Our target was a thioredoxin-type thiol-disulfide isomerase from the gill symbiont of Solemya velum, or possibly one domain of that protein. The site we looked at combined exposed strand residues, a neighboring helix and a few loops.

The target sequence was: MVLAALLLSPVAAAEPIEFEMEDIDGKQHKLSSYRGKWVLLNYWATWCGPCRQEMPDLDELHETNEDVVVLGINLEDASSRKLKMFREQYSISFPLLKSSADADGINGPIQKLPTSYLLSPDGEIAGYQVGTITREAIESYIDKQAK

The binder was a nanobody, and it started as: EVQLVESGGGLVQPGGSLRLSCAASGRTDDINLMAWFRQAPGQEREFVAGIAVVLGRTLYADSVRGRFTNSRDNSKNTLYLQMNSLRAEDTAVYYCAALVQFFGLDSVEAEDFDYWGQGTLVTVSS

The two are predicted to dock like this:
């Protein structure tokens, strides 16, 4: 039970995040199956320039850090075929989950893309970013938590 | 690219109240966290209160908990600090700050903030 707060309030565990979503290959992903790992939820769309710019960094994070899983949640009404072509074009190895243009994120509507939430190994929101995010920012934060 | 302007400071008696405002302009869609800091003469800047914009979650320093209320008007991009039961030790220049990069909810330091306002003076004196 670790919550290093700026406040002296009682440690309050936020309710763990849970969902089940299908990726573009038809595989089901239940978020609770990733407990024990940090999960970066990345909300994106193929038409989003900044989203595309950050993909290599997110992919490297996913591929090289065994403590982290990246899940890309697509917020558009695109076919699986279009998304598979995108994955190939950008050499993405992390799961791409299908959603829709108007779907809410884990904390309500997504107002700007990209938006990313970092979930702790217990499934709680540990931090977030509106706008692009880097592998260094995520790994630096996680390294501090391992102390 | 973000400009922050504080207002509402002034002279108040102990036990009194003030409401500070911080108007944000510019690329405000990128703001992840808005916060109030304060600095008394000869002291380092001290965190007072903050709000994680996307989550709506508020954070308070122990010295102000129960006396100060942090809130935000999303439609006007304005952060408010309602300060009640003011004490002499609350005398300081109060600064609004905005953070546009990734942050962890459990680790927020002054050096993490990207944009700062000019500050507004609060004096609590008999």
């Amino acid at each position: 039970m670790v919550l290093a707060a700026l406040l002296l309030s009682p440690v309050a565990a936020a309710e763990p995040i849970e969902f089940e979503m299908e990726d573009i290959d038809g595989k089901q992903h239940k978020l609770s199956s990733y407990r024990g790992k940090w999960v970066l939820l990345n909300y994106w769309a193929t038409w989003c320039g900044p989203c595309r710019q950050e993909m290599p960094d997110l992919d490297e994070l996913h591929e090289t850090n065994e403590d982290v899983v990246v899940l890309g949640i697509n917020l558009e009404d695109a076919s699986s075929r279009k998304l598979k072509m995108f994955r190939e074009q950008y050499s993405i190895s992390f799961p791409l989950l299908k959603s829709s243009a108007d779907a809410d994120g884990i904390n309500g509507p997504i107002q700007k893309l990209p938006t990313s939430y970092l979930l702790s190994p217990d499934g709680e929101i540990a931090g977030y970013q509106v706008g692009t995010i880097t592998r260094e920012a995520i790994e630096s934060y996680i390294d501090k938590q391992a102390k | 690219e973000v400009q922050l302007v504080e207002s509402g400071g002034g002279l108040v008696q102990p036990g009194g109240s003030l409401r500070l405002s911080c108007a944000a302009s510019g690329r405000t869609d990128d703001i992840n966290l808005m916060a109030w800091f304060r600095q008394a003469p000869g002291q380092e800047r001290e965190f007072v209160a903050g709000i994680a914009v996307v989550l709506g979650r508020t954070l308070y320093a122990d010295s102000v908990r129960g006396r100060f209320t942090n809130s935000r008007d999303n439609s006007k991009n304005t952060l408010y600090l309602q300060m009640n039961s003011l004490r002499a030790e609350d005398t300081a220049v109060y600064y609004c700050a905005a953070l546009v990069q990734f942050f962890g909810l459990d680790s927020v330091e002054a050096e993490d903030f990207d944009y700062w306002g000019q500050g507004t003076l609060v004096t609590v004196s008999s």

We numbered each chain sequentially, without an antibody numbering scheme. Computation alone supplied the structures and decided whether a replacement strengthened, weakened or maintained binding; nothing was measured.

At the outset, the binder's CDR1 lay by target K112 and residues 128 to 130, and CDR2 by target N107, Y117, I125 and Y128. CDR3 ran along the target strand from A126 to Q129 and reached the helix bearing I138 and Y141. Each variant was built on, and compared with, the best design so far, which we called the reference.

Under V54L, in CDR2, predicted binding to the target was better. The valine had rested against target Y117 and Y128, with backbone hydrogen bonds to N107 and Y128. Leucine kept all of this except the bond to N107. No new contact explained the gain, though a longer hydrophobic side chain may have fitted the tyrosines more snugly. This variant became the reference.

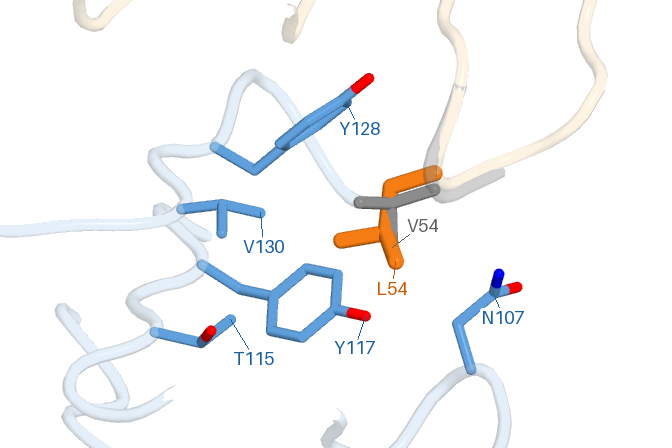
V54L beside target Y117, Y128 and V130, with the old side chain in gray, the new one in orange and target residues in blue. Only one of the repeated predictions is pictured each time, with dashes for its possible hydrogen bonds; the description keeps to bonds found in a majority of the models.

Our model suggested that N32K in CDR1, with L55F in CDR2, greatly hindered recognition of the target. N32 had lain against target Y128 and hydrogen-bonded to the V130 backbone, while L55 touched N107, I125 and Y128. The variant could not be placed with confidence. Either larger side chain might have crowded the interface, and we kept the reference.

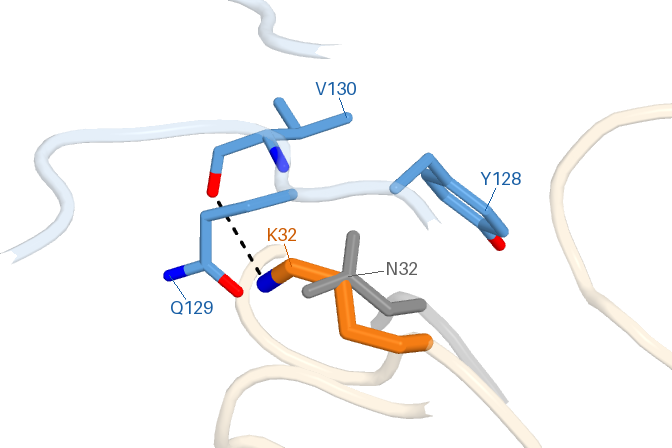
N32K near target Y128, Q129 and V130.

F102Y and F103D in CDR3, when compared with the reference, produced far looser predicted binding. F102 had sat among target L118, I133, I138 and Y141, and F103 against Y128. No reliable binding geometry emerged. Putting a hydroxyl and a charge on largely hydrophobic surfaces was plausibly costly, though we could not apportion the blame. Neither was retained.

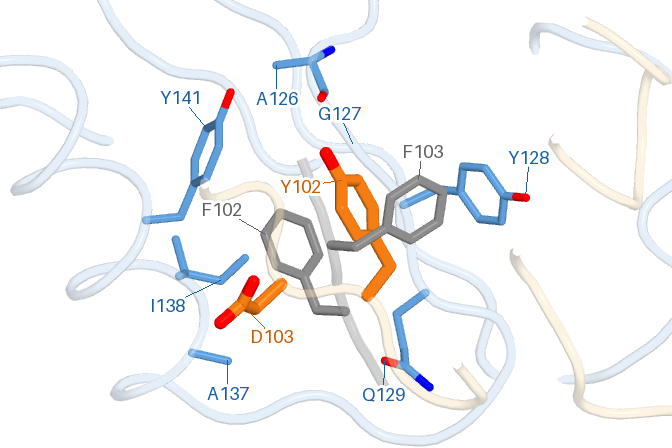
F102Y and F103D, laid onto the earlier design's pose, near target Y128, I138 and Y141.

Introduced into CDR3, V100T, G104E and S107I were together a large setback for predicted binding. V100 had made a backbone hydrogen bond to target Q129. G104 had only grazed target A126, G127 and Y141, and S107 only Y141. Again the model found no convincing arrangement. Glutamate may have been too large or too charged for the glycine's place, but it was not tested alone. We discarded the set.

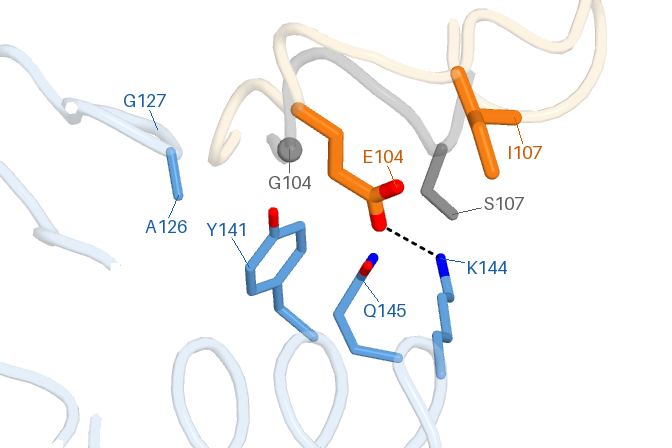
G104E and S107I near target A126, G127, Y141 and K144.

It seemed from the modelling that A52V, when placed in the reference's CDR2, was strongly unfavorable to binding. The alanine had lain directly against target Y128, and with valine the complex could no longer be confidently modelled. This replacement came alone, so we inferred that there was little room for a branched side chain. Alanine stayed.

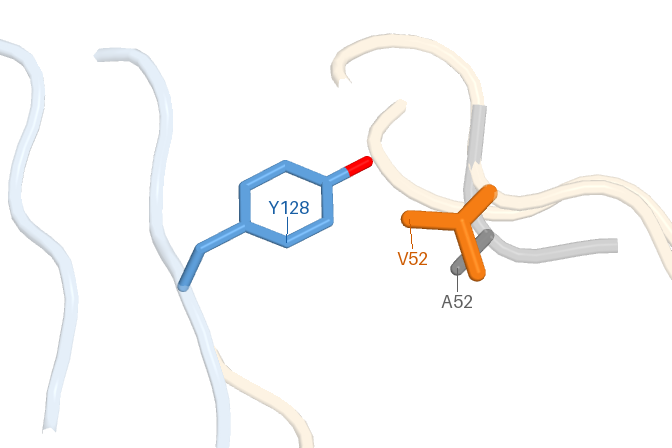
A52V next to target Y128.

With mutant F103V, in CDR3, predicted target binding was enhanced. Like phenylalanine, valine touched target Y128 and hydrogen-bonded to it backbone to backbone. Elsewhere, binder N32 gained contact with target V130, and binder F102 lost its packing against Q129. The ring was evidently dispensable, and valine's preference for extended backbones may have suited pairing with a strand. We carried it forward.

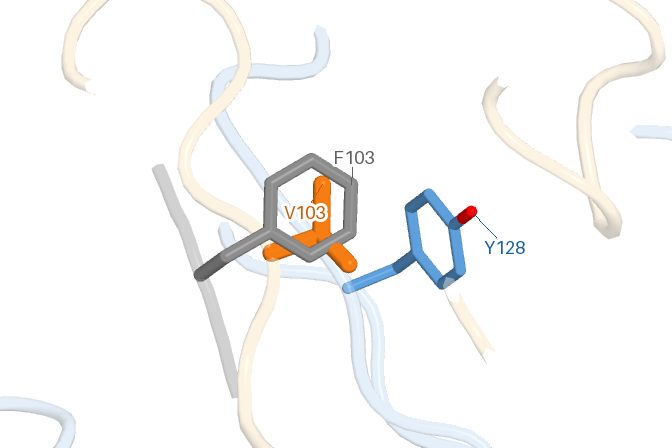
F103V next to target Y128.

Under D29E and N32S in CDR1, plus L54Y in CDR2, computed binding was much worse. D29's backbone hydrogen bond to target K112 gave way to a glancing contact. Serine at 32 lost the asparagine's packing and hydrogen bond with target V130, probably being too short. Tyrosine at 54 lost target Y117, which binder L55 picked up. Any of these losses could have mattered, and the reference stood.

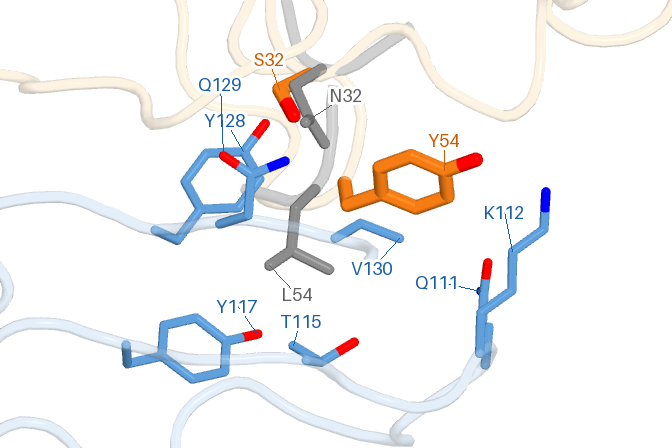
L54Y and N32S near target Y117, Y128 and V130.

Our model suggested that F102V, in CDR3, severely hindered recognition of the target. Valine kept the backbone hydrogen bond to target Q129 but lost the packing against L118, G127, Y128, I133, I138 and Y141. The binder shifted: its V103 left target Y128 for I133, A137 and Y141, and its L105 came away from I125 and A126. Valine was apparently too short to hold the loop in place, so phenylalanine remained.

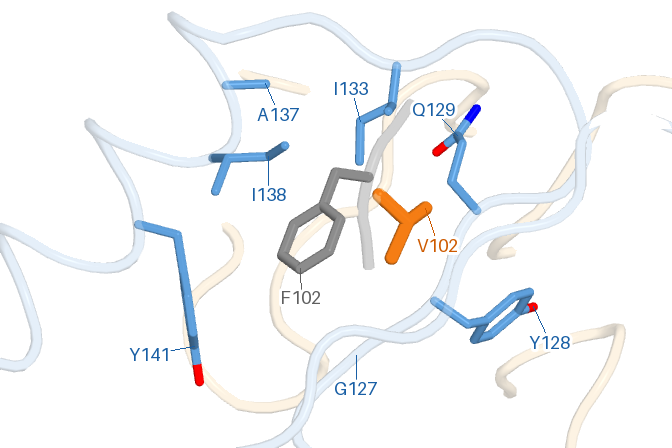
F102V among target Y128, I133, I138 and Y141.

V53L in CDR2 and G104A in CDR3, when compared with the reference, produced tighter predicted binding. Position 53 simply kept its backbone hydrogen bond to target Y128. Alanine at 104 settled against target Y141, which glycine had only brushed, and binder D106 now leaned on that ring too. The added methyl group offered the more visible explanation, but neither replacement was isolated. Both entered the reference.

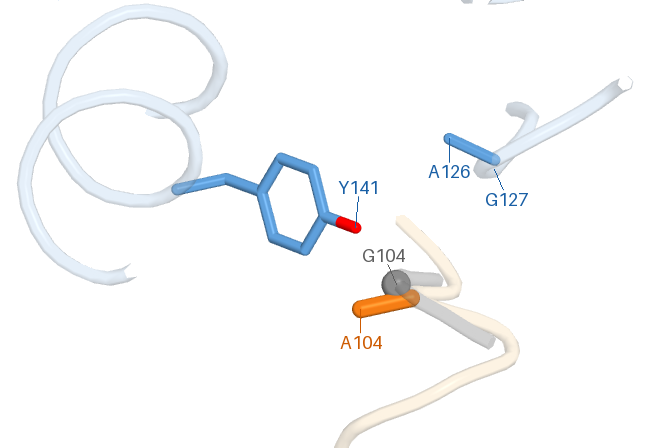
G104A beside target A126, G127 and Y141.

Introduced into CDR2, L55A was a major setback for modelled binding. Leucine had covered target N107, I125 and Y128, whereas alanine scarcely reached N107. Binder N32 also lost its packing on target V130, although binder L105 gained G127. The likely cost was leaving the hydrophobic surface of I125 and Y128 less covered. We kept the leucine.

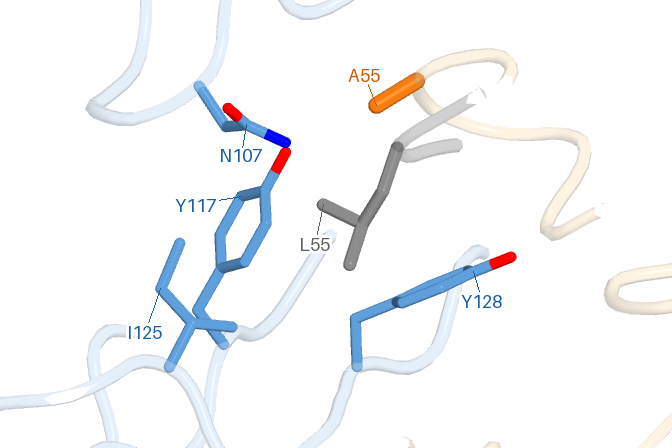
L55A near target N107, I125 and Y128.

It seemed that D106S, when placed in the reference's CDR3, was unfavorable to predicted binding. Aspartate had both hydrogen-bonded to target Y141 and rested against it, and serine kept only the hydrogen bond. The lost packing, or perhaps the lost charge, could have accounted for the decline. Aspartate was retained.

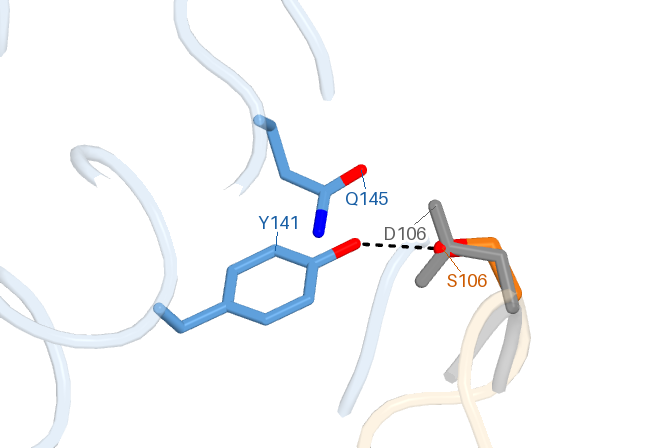
D106S near target Y141 and Q145.

With mutant D30Y, in CDR1, computed target binding was roughly preserved. The salt bridge to target K112 disappeared, and the tyrosine lay against G131 instead. Meanwhile binder D29 took over the salt bridge, and binder L54 gained a backbone hydrogen bond to target N107. These changes may have offset the loss, and the reference was unchanged.

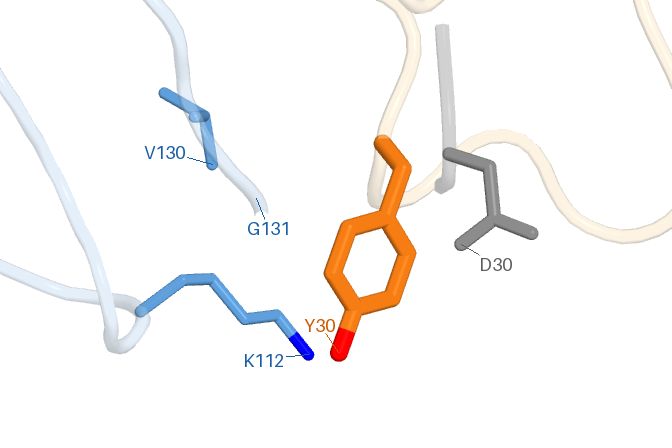
D30Y near target K112, V130 and G131.

Under V100L, Q101G and S107L, all in CDR3, predicted binding was better. Position 100 lost its backbone hydrogen bond to target Q129, and position 101 remained only marginally in touch with Y128 and Q129. Leucine at 107, where serine had made no stable contact, lay against target K144, while binder E109 formed a salt bridge to the same lysine. A lysine offers both a hydrocarbon stem and a charged tip, and engaging both may have helped, though no single replacement could be credited. All three were carried forward.

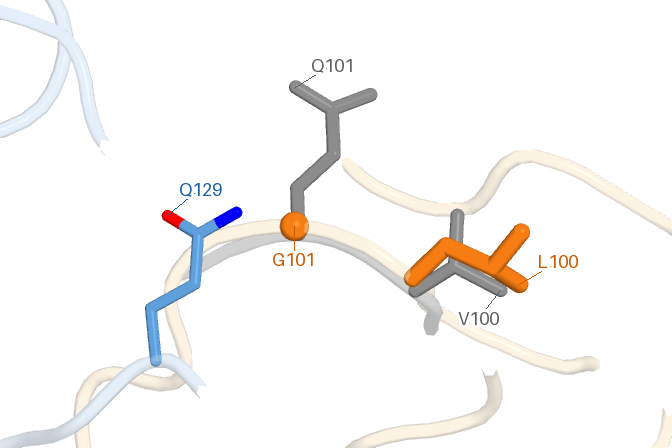
Q101G and V100L near target Q129.

Our model suggested that D30E, in CDR1, had little effect on recognition of the target. Despite keeping the charge, glutamate lost the salt bridge and hardly met target K112. Together with the tyrosine result, this implied that the bridge from position 30 contributed little. The reference kept its aspartate.

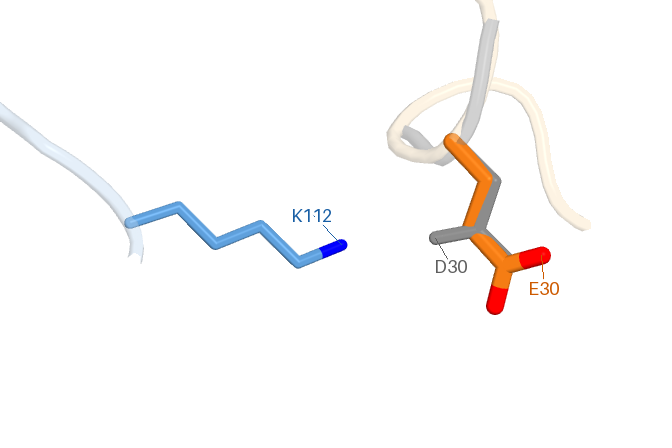
D30E near target K112.

N32Q in CDR1, L53F in CDR2 and G101I in CDR3, when compared with the reference, produced much looser predicted binding. Glutamine kept the hydrogen bonds of position 32 but no longer packed against target Y128. Phenylalanine kept the backbone bond to Y128, and isoleucine merely skimmed target Q129 and A137. The salt bridges from binder D30 to target K112 and from E109 to K144 vanished, although binder D112 now paired with K144. The added bulk may have displaced the loops, and we adopted none of it.

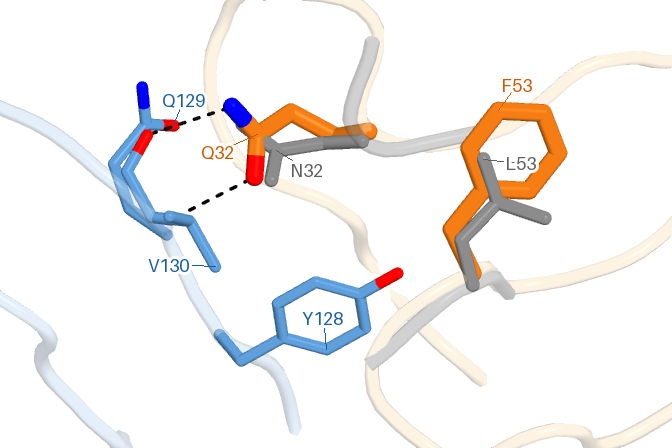
N32Q and L53F near target Y128, Q129 and V130.

Introduced together, L54V in CDR2 and V103F in CDR3 were a large setback for expected binding. These restored the starting residues, and both kept their contacts around target Y128. Binder V54 and L100 even gained backbone hydrogen bonds, to target N107 and Q129 respectively, and binder L107 reached target Y141. The contacts did not explain the drop, but it agreed with the earlier separate gains from L54 and V103, which stayed.

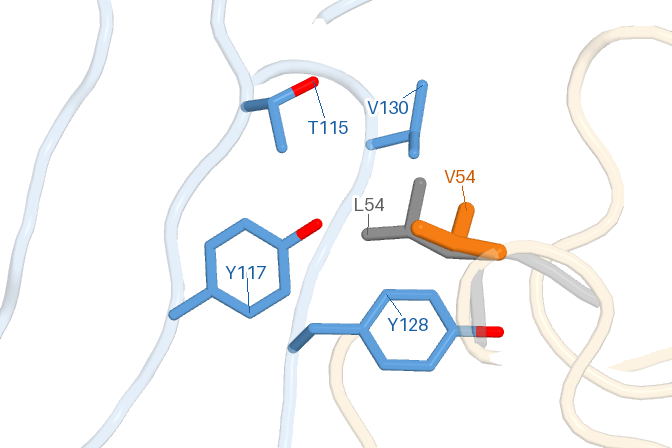
L54V near target Y117, Y128 and V130.

It seemed that F102L, when placed in the reference's CDR3, was largely inconsequential for predicted binding. Leucine kept the backbone hydrogen bond to target Q129 and touched Y128 and A137, but gave up L118, G127, I133, I138 and Y141. Those losses made the result hard to explain from contacts. Perhaps leucine, unlike valine, was long enough to steady the loop. The reference kept phenylalanine.

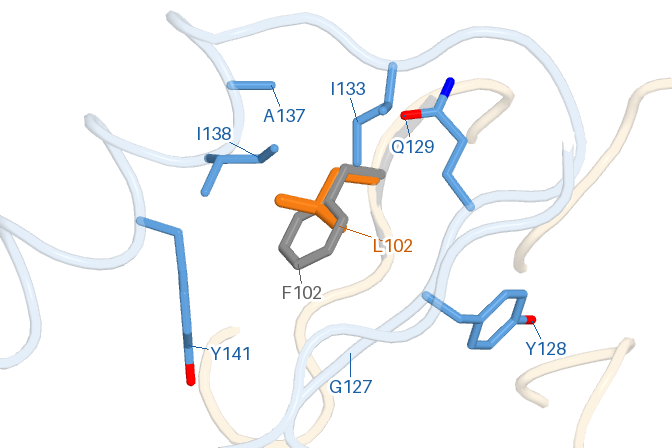
F102L among target Y128, I133, A137 and I138.

The best design overall therefore carried V53L, V54L, V100L, Q101G, F103V, G104A and S107L. It was predicted to bind far better than the starting nanobody, with a confidently modelled interface.

Its sequence was: EVQLVESGGGLVQPGGSLRLSCAASGRTDDINLMAWFRQAPGQEREFVAGIALLLGRTLYADSVRGRFTNSRDNSKNTLYLQMNSLRAEDTAVYYCAALLGFVALDLVEAEDFDYWGQGTLVTVSS

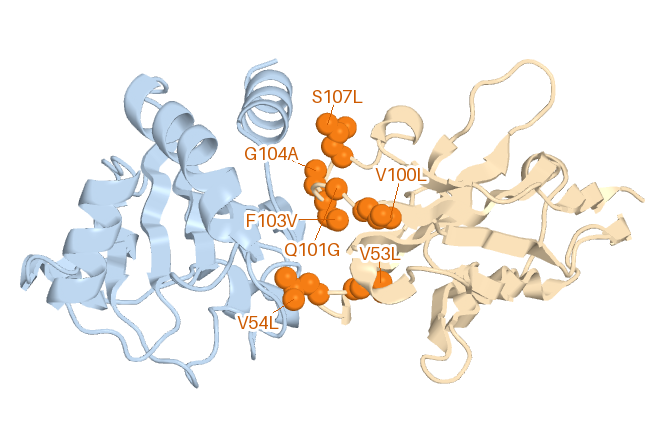
The whole final complex, with the target in pale blue, the binder in pale orange and side chains that differ from the start as orange spheres.

So what did this target want? The predictions favored a binder that surrounded target Y128 and paired its CDR3 backbone with that strand through positions 103 and 105. Around the tyrosine, they favored a small alanine at binder position 52, leucines at 54 and 55, and a compact valine at 103. Asparagine at 32 linked Y128 to the V130 backbone, and every variant that changed it fared poorly, though always alongside other replacements.

Between the target's strand and helix, the predictions favored a large hydrophobic residue at binder position 102, either phenylalanine or leucine. Along the helix, they preferred aspartate to serine at 106, against target Y141. Alanine at 104 also met Y141, and leucine at 107 joined E109 at target K144, but those replacements were only judged in combinations. Binder position 30 was tolerant.

The clearest things to avoid, by these predictions, were enlarging position 52 to valine and shrinking 55 to alanine or 102 to valine. Variants that put a charge at 32, 103 or 104 also did badly, although the charge was never isolated. Overall, the models favored hydrophobic side chains sized to their place, set on a backbone paired with the target's strand.